# Mutational analysis of a minibinder against a staphylococcal GNAT-family acetyltransferase

Target sequence: MEIKVCRDAAVLARLNEAVHSLHAKAYPDIFKPFNYLDSLDFFQKLLEREEQYFYAVYQGDEAVGYIWFQIISLMETPFRYGMKSLYIHQLSIESNHRQQGHGHALMAFAEHFAEQHGCETVELDYWDKNLSAAFFYEKEGYENLRQYARKKL

Starting binder sequence: MFFNYYFFMSYEEMEKRIERFLYRVGDVEGLYYFELIEKLGEEEKKKQLINFYTYLYRFYGGQI

The site on the acetyltransferase centred on a strand and its adjoining loop, from Gln70 to Arg80. The third helix of the 64-residue binder lay against the strand and reached target Arg146, while its second helix met the loop. Near the binder's N-terminus, Phe2 rested against target Phe42, Trp68 and Gln90.

No binder described here was made or assayed; all structures and binding effects were computed. Each variant was built on, and compared with, the current lead, initially the starting design.

## L40F and Y55K

L40F with Y55K left the binder's predicted hold on the target far looser. Binder Tyr55 had contacted target Leu74 and hydrogen-bonded to Arg80, whereas binder Leu40 had only grazed target Met75. Losing the tyrosine may have mattered, but the variant could not be placed reliably, and the two effects were not separated.

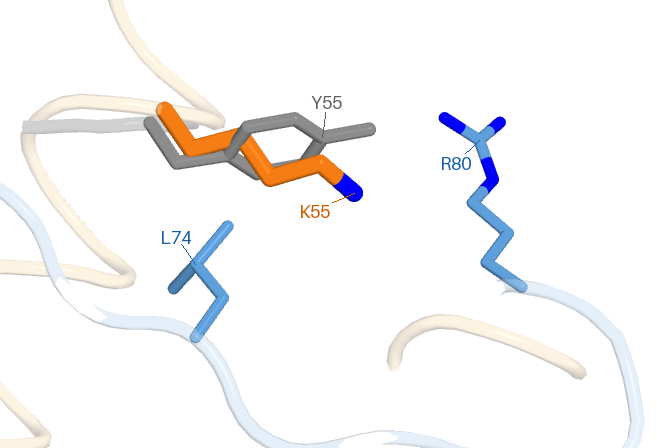
Y55K beside target Leu74 and Arg80, with the old side chain gray, the new one orange and target residues blue. Here and below, any dashes link polar atoms that lie close in one sampled model; some don't hold up in repeat predictions, and the text doesn't count them.

## F2R and F59R

The variant carrying F2R and F59R roughly matched the current lead in predicted affinity. Binder Arg2 lost the phenylalanine's contacts. Binder Arg59 kept its packing and backbone hydrogen bond with target Arg146, but brought positive charge near that residue and Arg80. New contacts, from binder Gln48 to target Ser73 and binder Arg58 to target His89, may have compensated.

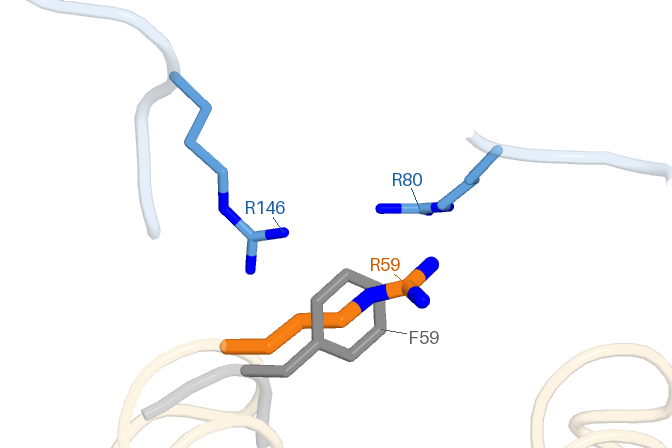
F59R with target Arg80 and Arg146.

## Y32Q and F59M

Upon Y32Q and F59M, the complex was predicted to form about as readily. Binder Tyr32 had rested on target Pro78, while glutamine merely brushed Phe79. Binder Met59 preserved the packing and hydrogen bond with target Arg146, plausibly because a backbone bond requires no particular side chain.

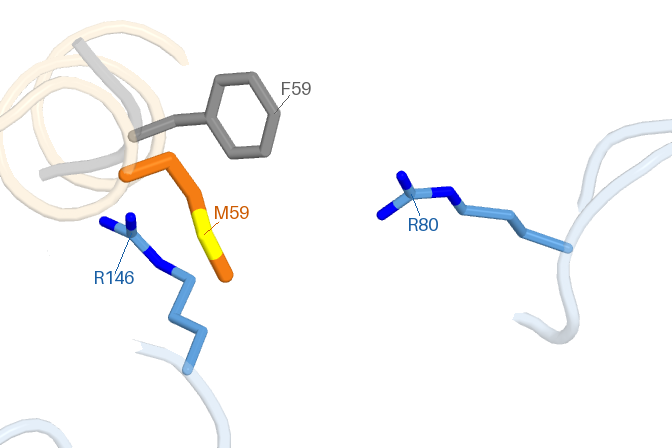
F59M with target Arg80 and Arg146.

## I37W

I37W appeared highly detrimental to predicted binding. Ile37, in the binder's second helix, had scarcely touched target Met75, and the mutant gave no dependable pose. So slight a contact did not explain the loss, although the bulky indole may have disturbed helix packing.

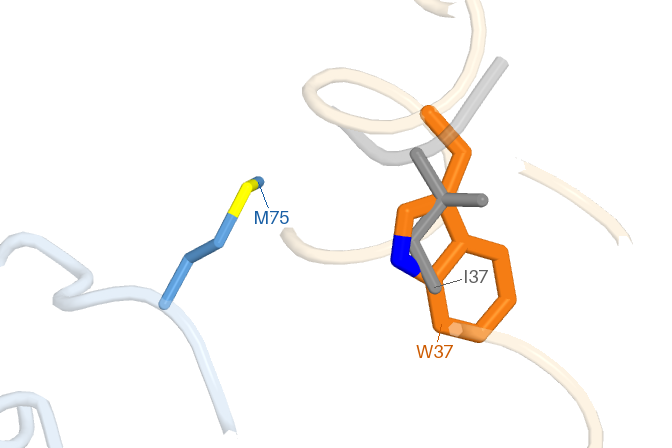
I37W beside target Met75.

## F3P and N51R

F3P with N51R was classed as strongly affinity-reducing in the prediction. Binder Phe3 had lacked a stable contact, but binder Asn51 had lain against target Ile72 and hydrogen-bonded to the Ser73 backbone. No convincing complex emerged. Arginine may have been too long to sit against the strand, or proline may have distorted the binder's loop.

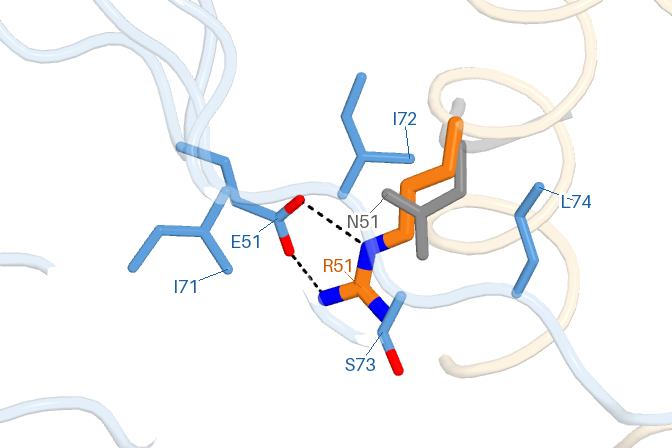
N51R with target Glu51 and Ile71 through Leu74.

## F2R and L36R

F2R with L36R left the modelled hold much as it was. Binder position 2 again lost its packing. Binder Leu36 had only skimmed target Met75, Glu76 and Thr77, whereas arginine lay against Met75 and bonded to the Glu76 backbone. Binder Glu29 also gained a hydrogen bond to target Thr77, so gains and losses may have cancelled.

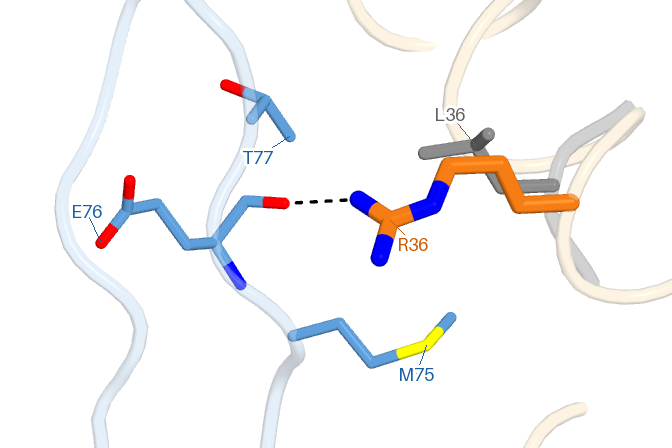
L36R with target Met75, Glu76 and Thr77.

## L40S

In the L40S variant, predicted affinity fell far below that of the current lead. Despite the marginal contact between binder Leu40 and target Met75, a small polar replacement left no reliable binding mode. The leucine may have supported the binder's own fold between its second and third helices.

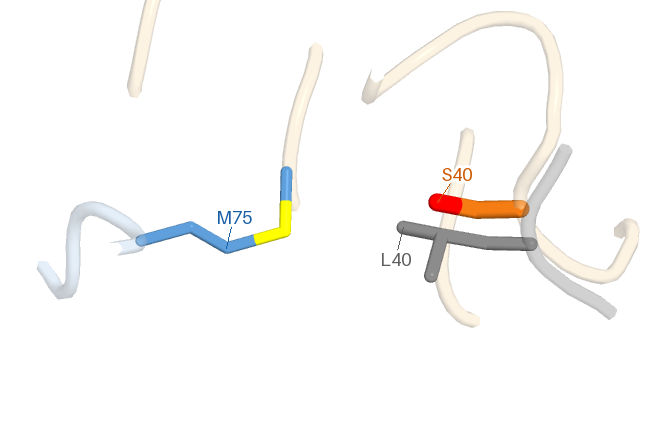
L40S beside target Met75.

## Y33F

Upon Y33F, the complex was expected to form far less readily. Binder Tyr33 had nestled among target Leu74, Met75 and Thr77, hydrogen-bonding to the Met75 backbone. Removing only its hydroxyl left the pose uncertain, suggesting that this bond fixed the second helix against the target loop.

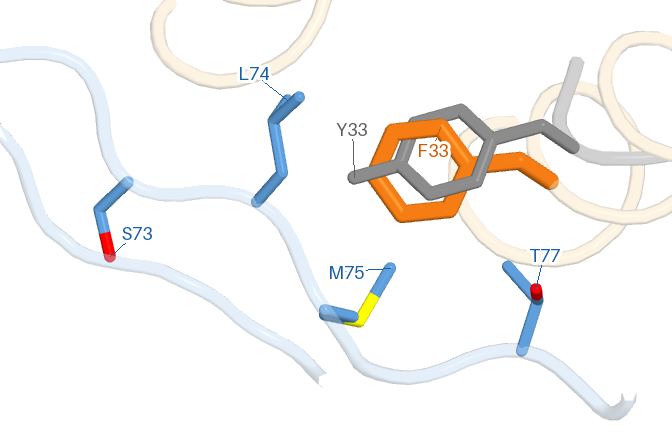
Y33F with target Ser73, Leu74, Met75 and Thr77.

## T54N and R58D

T54N with R58D appeared severely detrimental to computed binding. Binder Thr54 had hydrogen-bonded to target Gln70 and packed against it and Ile72, while binder Arg58 had leaned on target Tyr87. No trustworthy pose remained. Asparagine may have fitted the strand poorly, or aspartate may have been repelled by target Glu123 and Asp125.

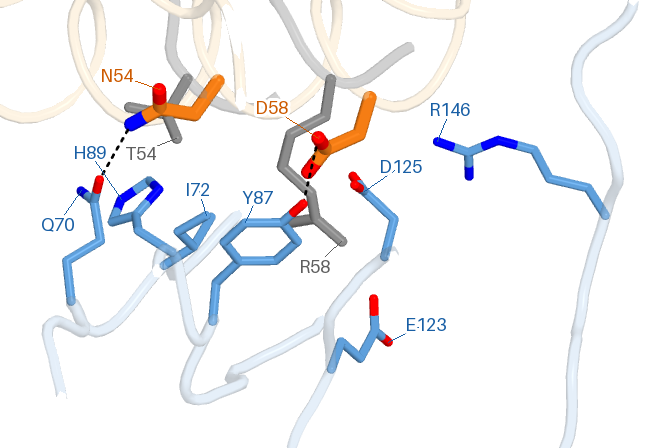
T54N and R58D with target residues including Gln70, Ile72, Tyr87, Glu123 and Asp125.

## N51D

N51D was predicted to be affinity-enhancing, and this variant became the current lead. Aspartate, nearly identical in shape to asparagine, retained the contact with target Ile72 and the bond to the Ser73 backbone. Its carboxylate may have been a better hydrogen-bond acceptor, and a new bond from binder Tyr6 to target Gln70 may also have helped.

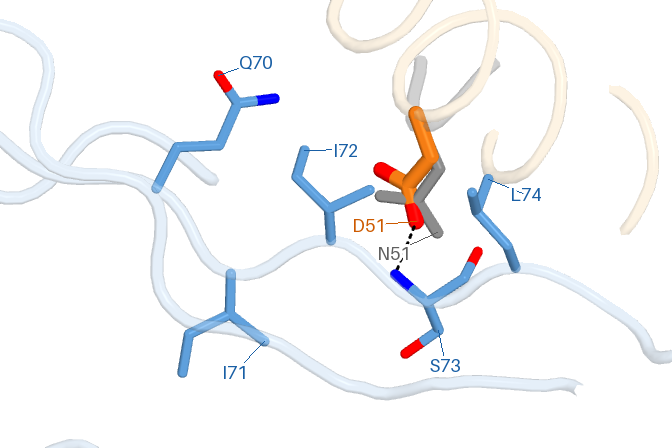
N51D with target Gln70 through Leu74.

## F7L and Y57H

F7L with Y57H left the predicted hold essentially unchanged. In the current lead, binder Phe7 contacted target Phe42, Leu46, Arg49 and Gln52; leucine, also hydrophobic, kept all but Gln52. Neither tyrosine nor histidine at binder position 57 engaged the target consistently.

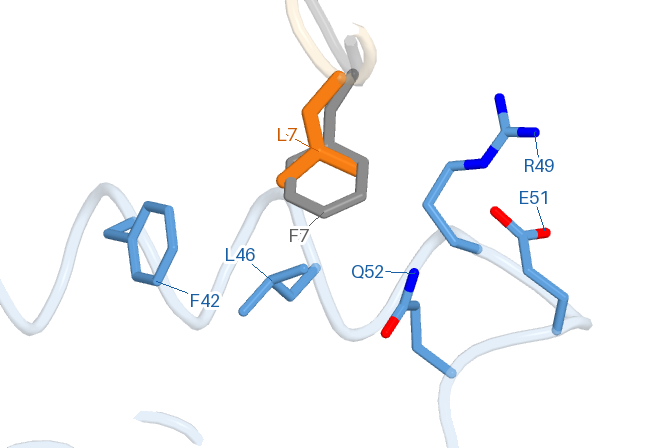
F7L with target Phe42, Leu46, Arg49, Glu51 and Gln52.

## L36M and E44A

The variant with L36M and E44A showed increased predicted affinity, and both mutations joined N51D in the current lead. Binder Met36 settled against target Met75, which leucine had only grazed, and binder Gln48 also gained contact there. Binder position 44 had no persistent partner before or after. Methionine's flexible reach offered a plausible explanation, although a contribution from E44A could not be excluded.

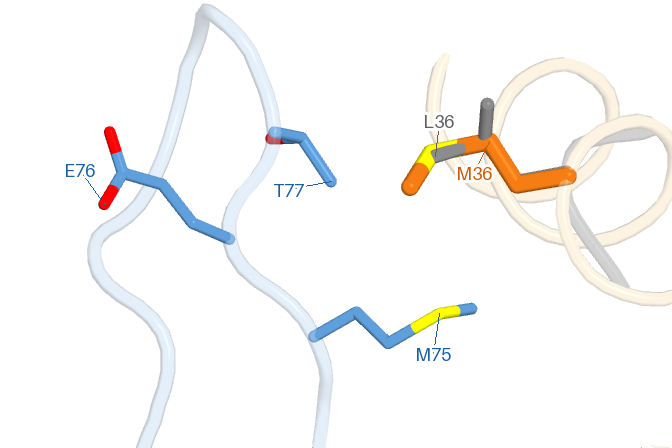
L36M with target Met75, Glu76 and Thr77.

## F3Y and Q63S

Upon F3Y and Q63S, the modelled complex formed about as readily as before. Binder Phe3 had only brushed target Ile30, whereas tyrosine hydrogen-bonded to target Asn16 and His20 and packed against His20 and Phe42. Binder Met1 gained contacts with target Val19, His20 and Trp127. However, binder Ser63 lost glutamine's bond to target Tyr148, possibly offsetting these additions.

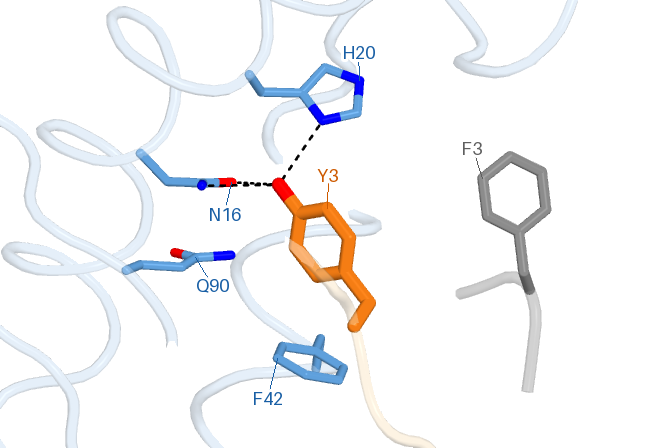
F3Y with target Asn16, His20, Phe42 and Gln90, the old binder superposed on the new pose.

## M1S and F7Y

M1S with F7Y appeared largely inconsequential for predicted binding. Binder Met1 had packed against target Phe42 and Gln90, while serine made only glancing contacts. Binder Tyr7 kept the ring's contacts with target Phe42, Leu46, Gln52 and Trp68 and added Arg49, perhaps balancing that loss.

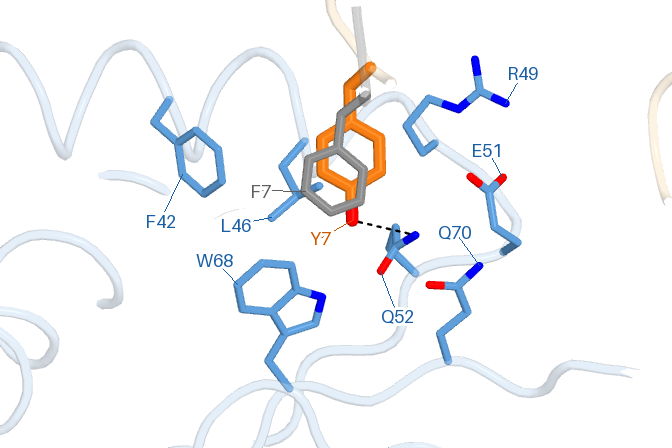
F7Y with target residues including Phe42, Leu46, Arg49, Gln52 and Trp68.

## N4V

N4V was classed as approximately affinity-neutral in the prediction. Neither side chain at this binder loop position touched the target steadily. Binder Phe8 lost its contact with target Phe42 at no evident cost.

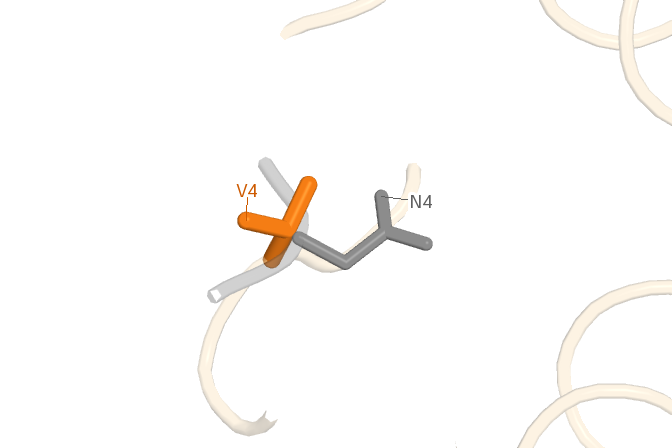
N4V, with no target residue near enough to be drawn.

## F7L and F59K

F7L with F59K left the computed hold looser than that of the current lead. Binder Leu7 now retained only target Leu46, losing Phe42, Gln52 and Trp68. Binder Lys59 still touched target Arg146, but lost the backbone bond and placed positive charge near target Arg80. Earlier variants had tolerated both Leu7 and a cationic residue 59, so the lost contacts seemed a likelier cause than size or charge alone.

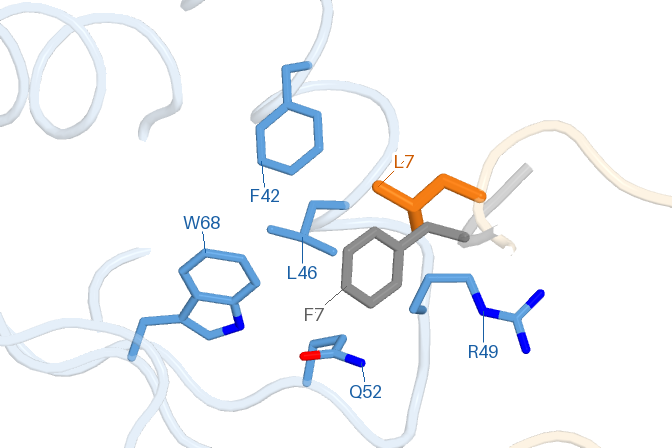
F7L with target Phe42, Leu46, Arg49, Gln52 and Trp68.

## F3Y and N4V

The variant combining F3Y and N4V gained predicted affinity and became the current lead. Binder Tyr3 again replaced a glancing contact with hydrogen bonds to target Asn16 and His20 and packing against Phe42. Binder position 4, previously unengaged, now met target His89. Binder Met1 gained target Val19, His20 and Trp127 as partners, while binder Phe8 left target Phe42 and Lys45.

Neither N4V alone nor F3Y with Q63S had improved on the same lead. The tyrosine may have repositioned the loop so that valine found a partner, although retaining binder Gln63 could also have mattered.

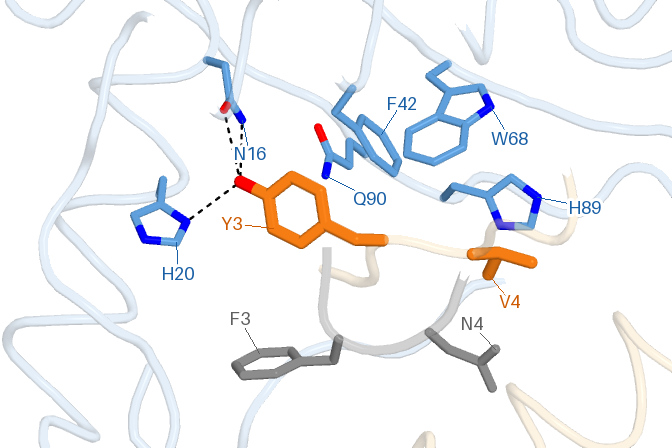
F3Y and N4V with target Asn16, His20, Phe42, Trp68, His89 and Gln90, the old binder superposed on the new pose.

## The design combining F3Y, N4V, L36M, E44A and N51D

The best design carried these five mutations. It was predicted to bind far better than the starting design, with a confidently modelled interface.

Final binder sequence: MFYVYYFFMSYEEMEKRIERFLYRVGDVEGLYYFEMIEKLGEEAKKKQLIDFYTYLYRFYGGQI

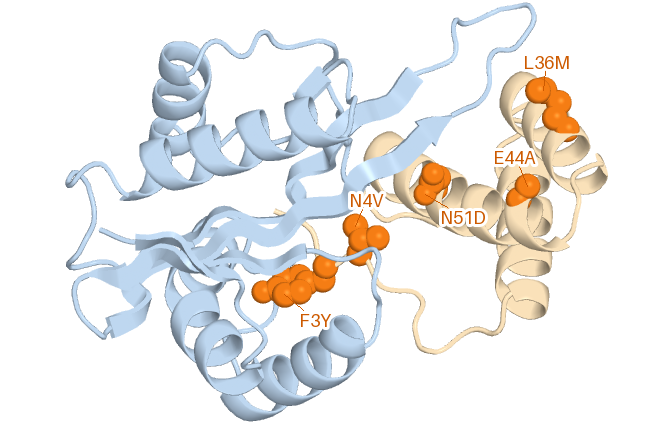
The whole final complex, with the target pale blue, the binder pale orange and side chains differing from the start as orange spheres.

Along the target's strand and loop, the predictions favored binder side chains that bonded to exposed backbone: Tyr33 to target Met75, and a short Asp51 to target Ser73. Binder Thr54 and Tyr55 added packing and hydrogen bonds, and a flexible Met36 covered target Met75. Binder Glu29 and Arg58 formed salt bridges with target Arg80 and Asp125, respectively.

In the binder's N-terminal loop, the predictions favored Tyr3 together with Val4, facing target Asn16, His20 and His89, and an aromatic residue 7 against target Phe42 and Leu46. Binder position 59 tolerated several side chains in variants that kept its backbone bond to target Arg146.

The clearest changes to avoid in the binder were removal of the Tyr33 hydroxyl, tryptophan at 37 and serine at 40. Paired mutations also argued, less directly, against Pro3, Phe40, Arg51, Asn54, Lys55, Asp58 and the combination of Leu7 with Lys59.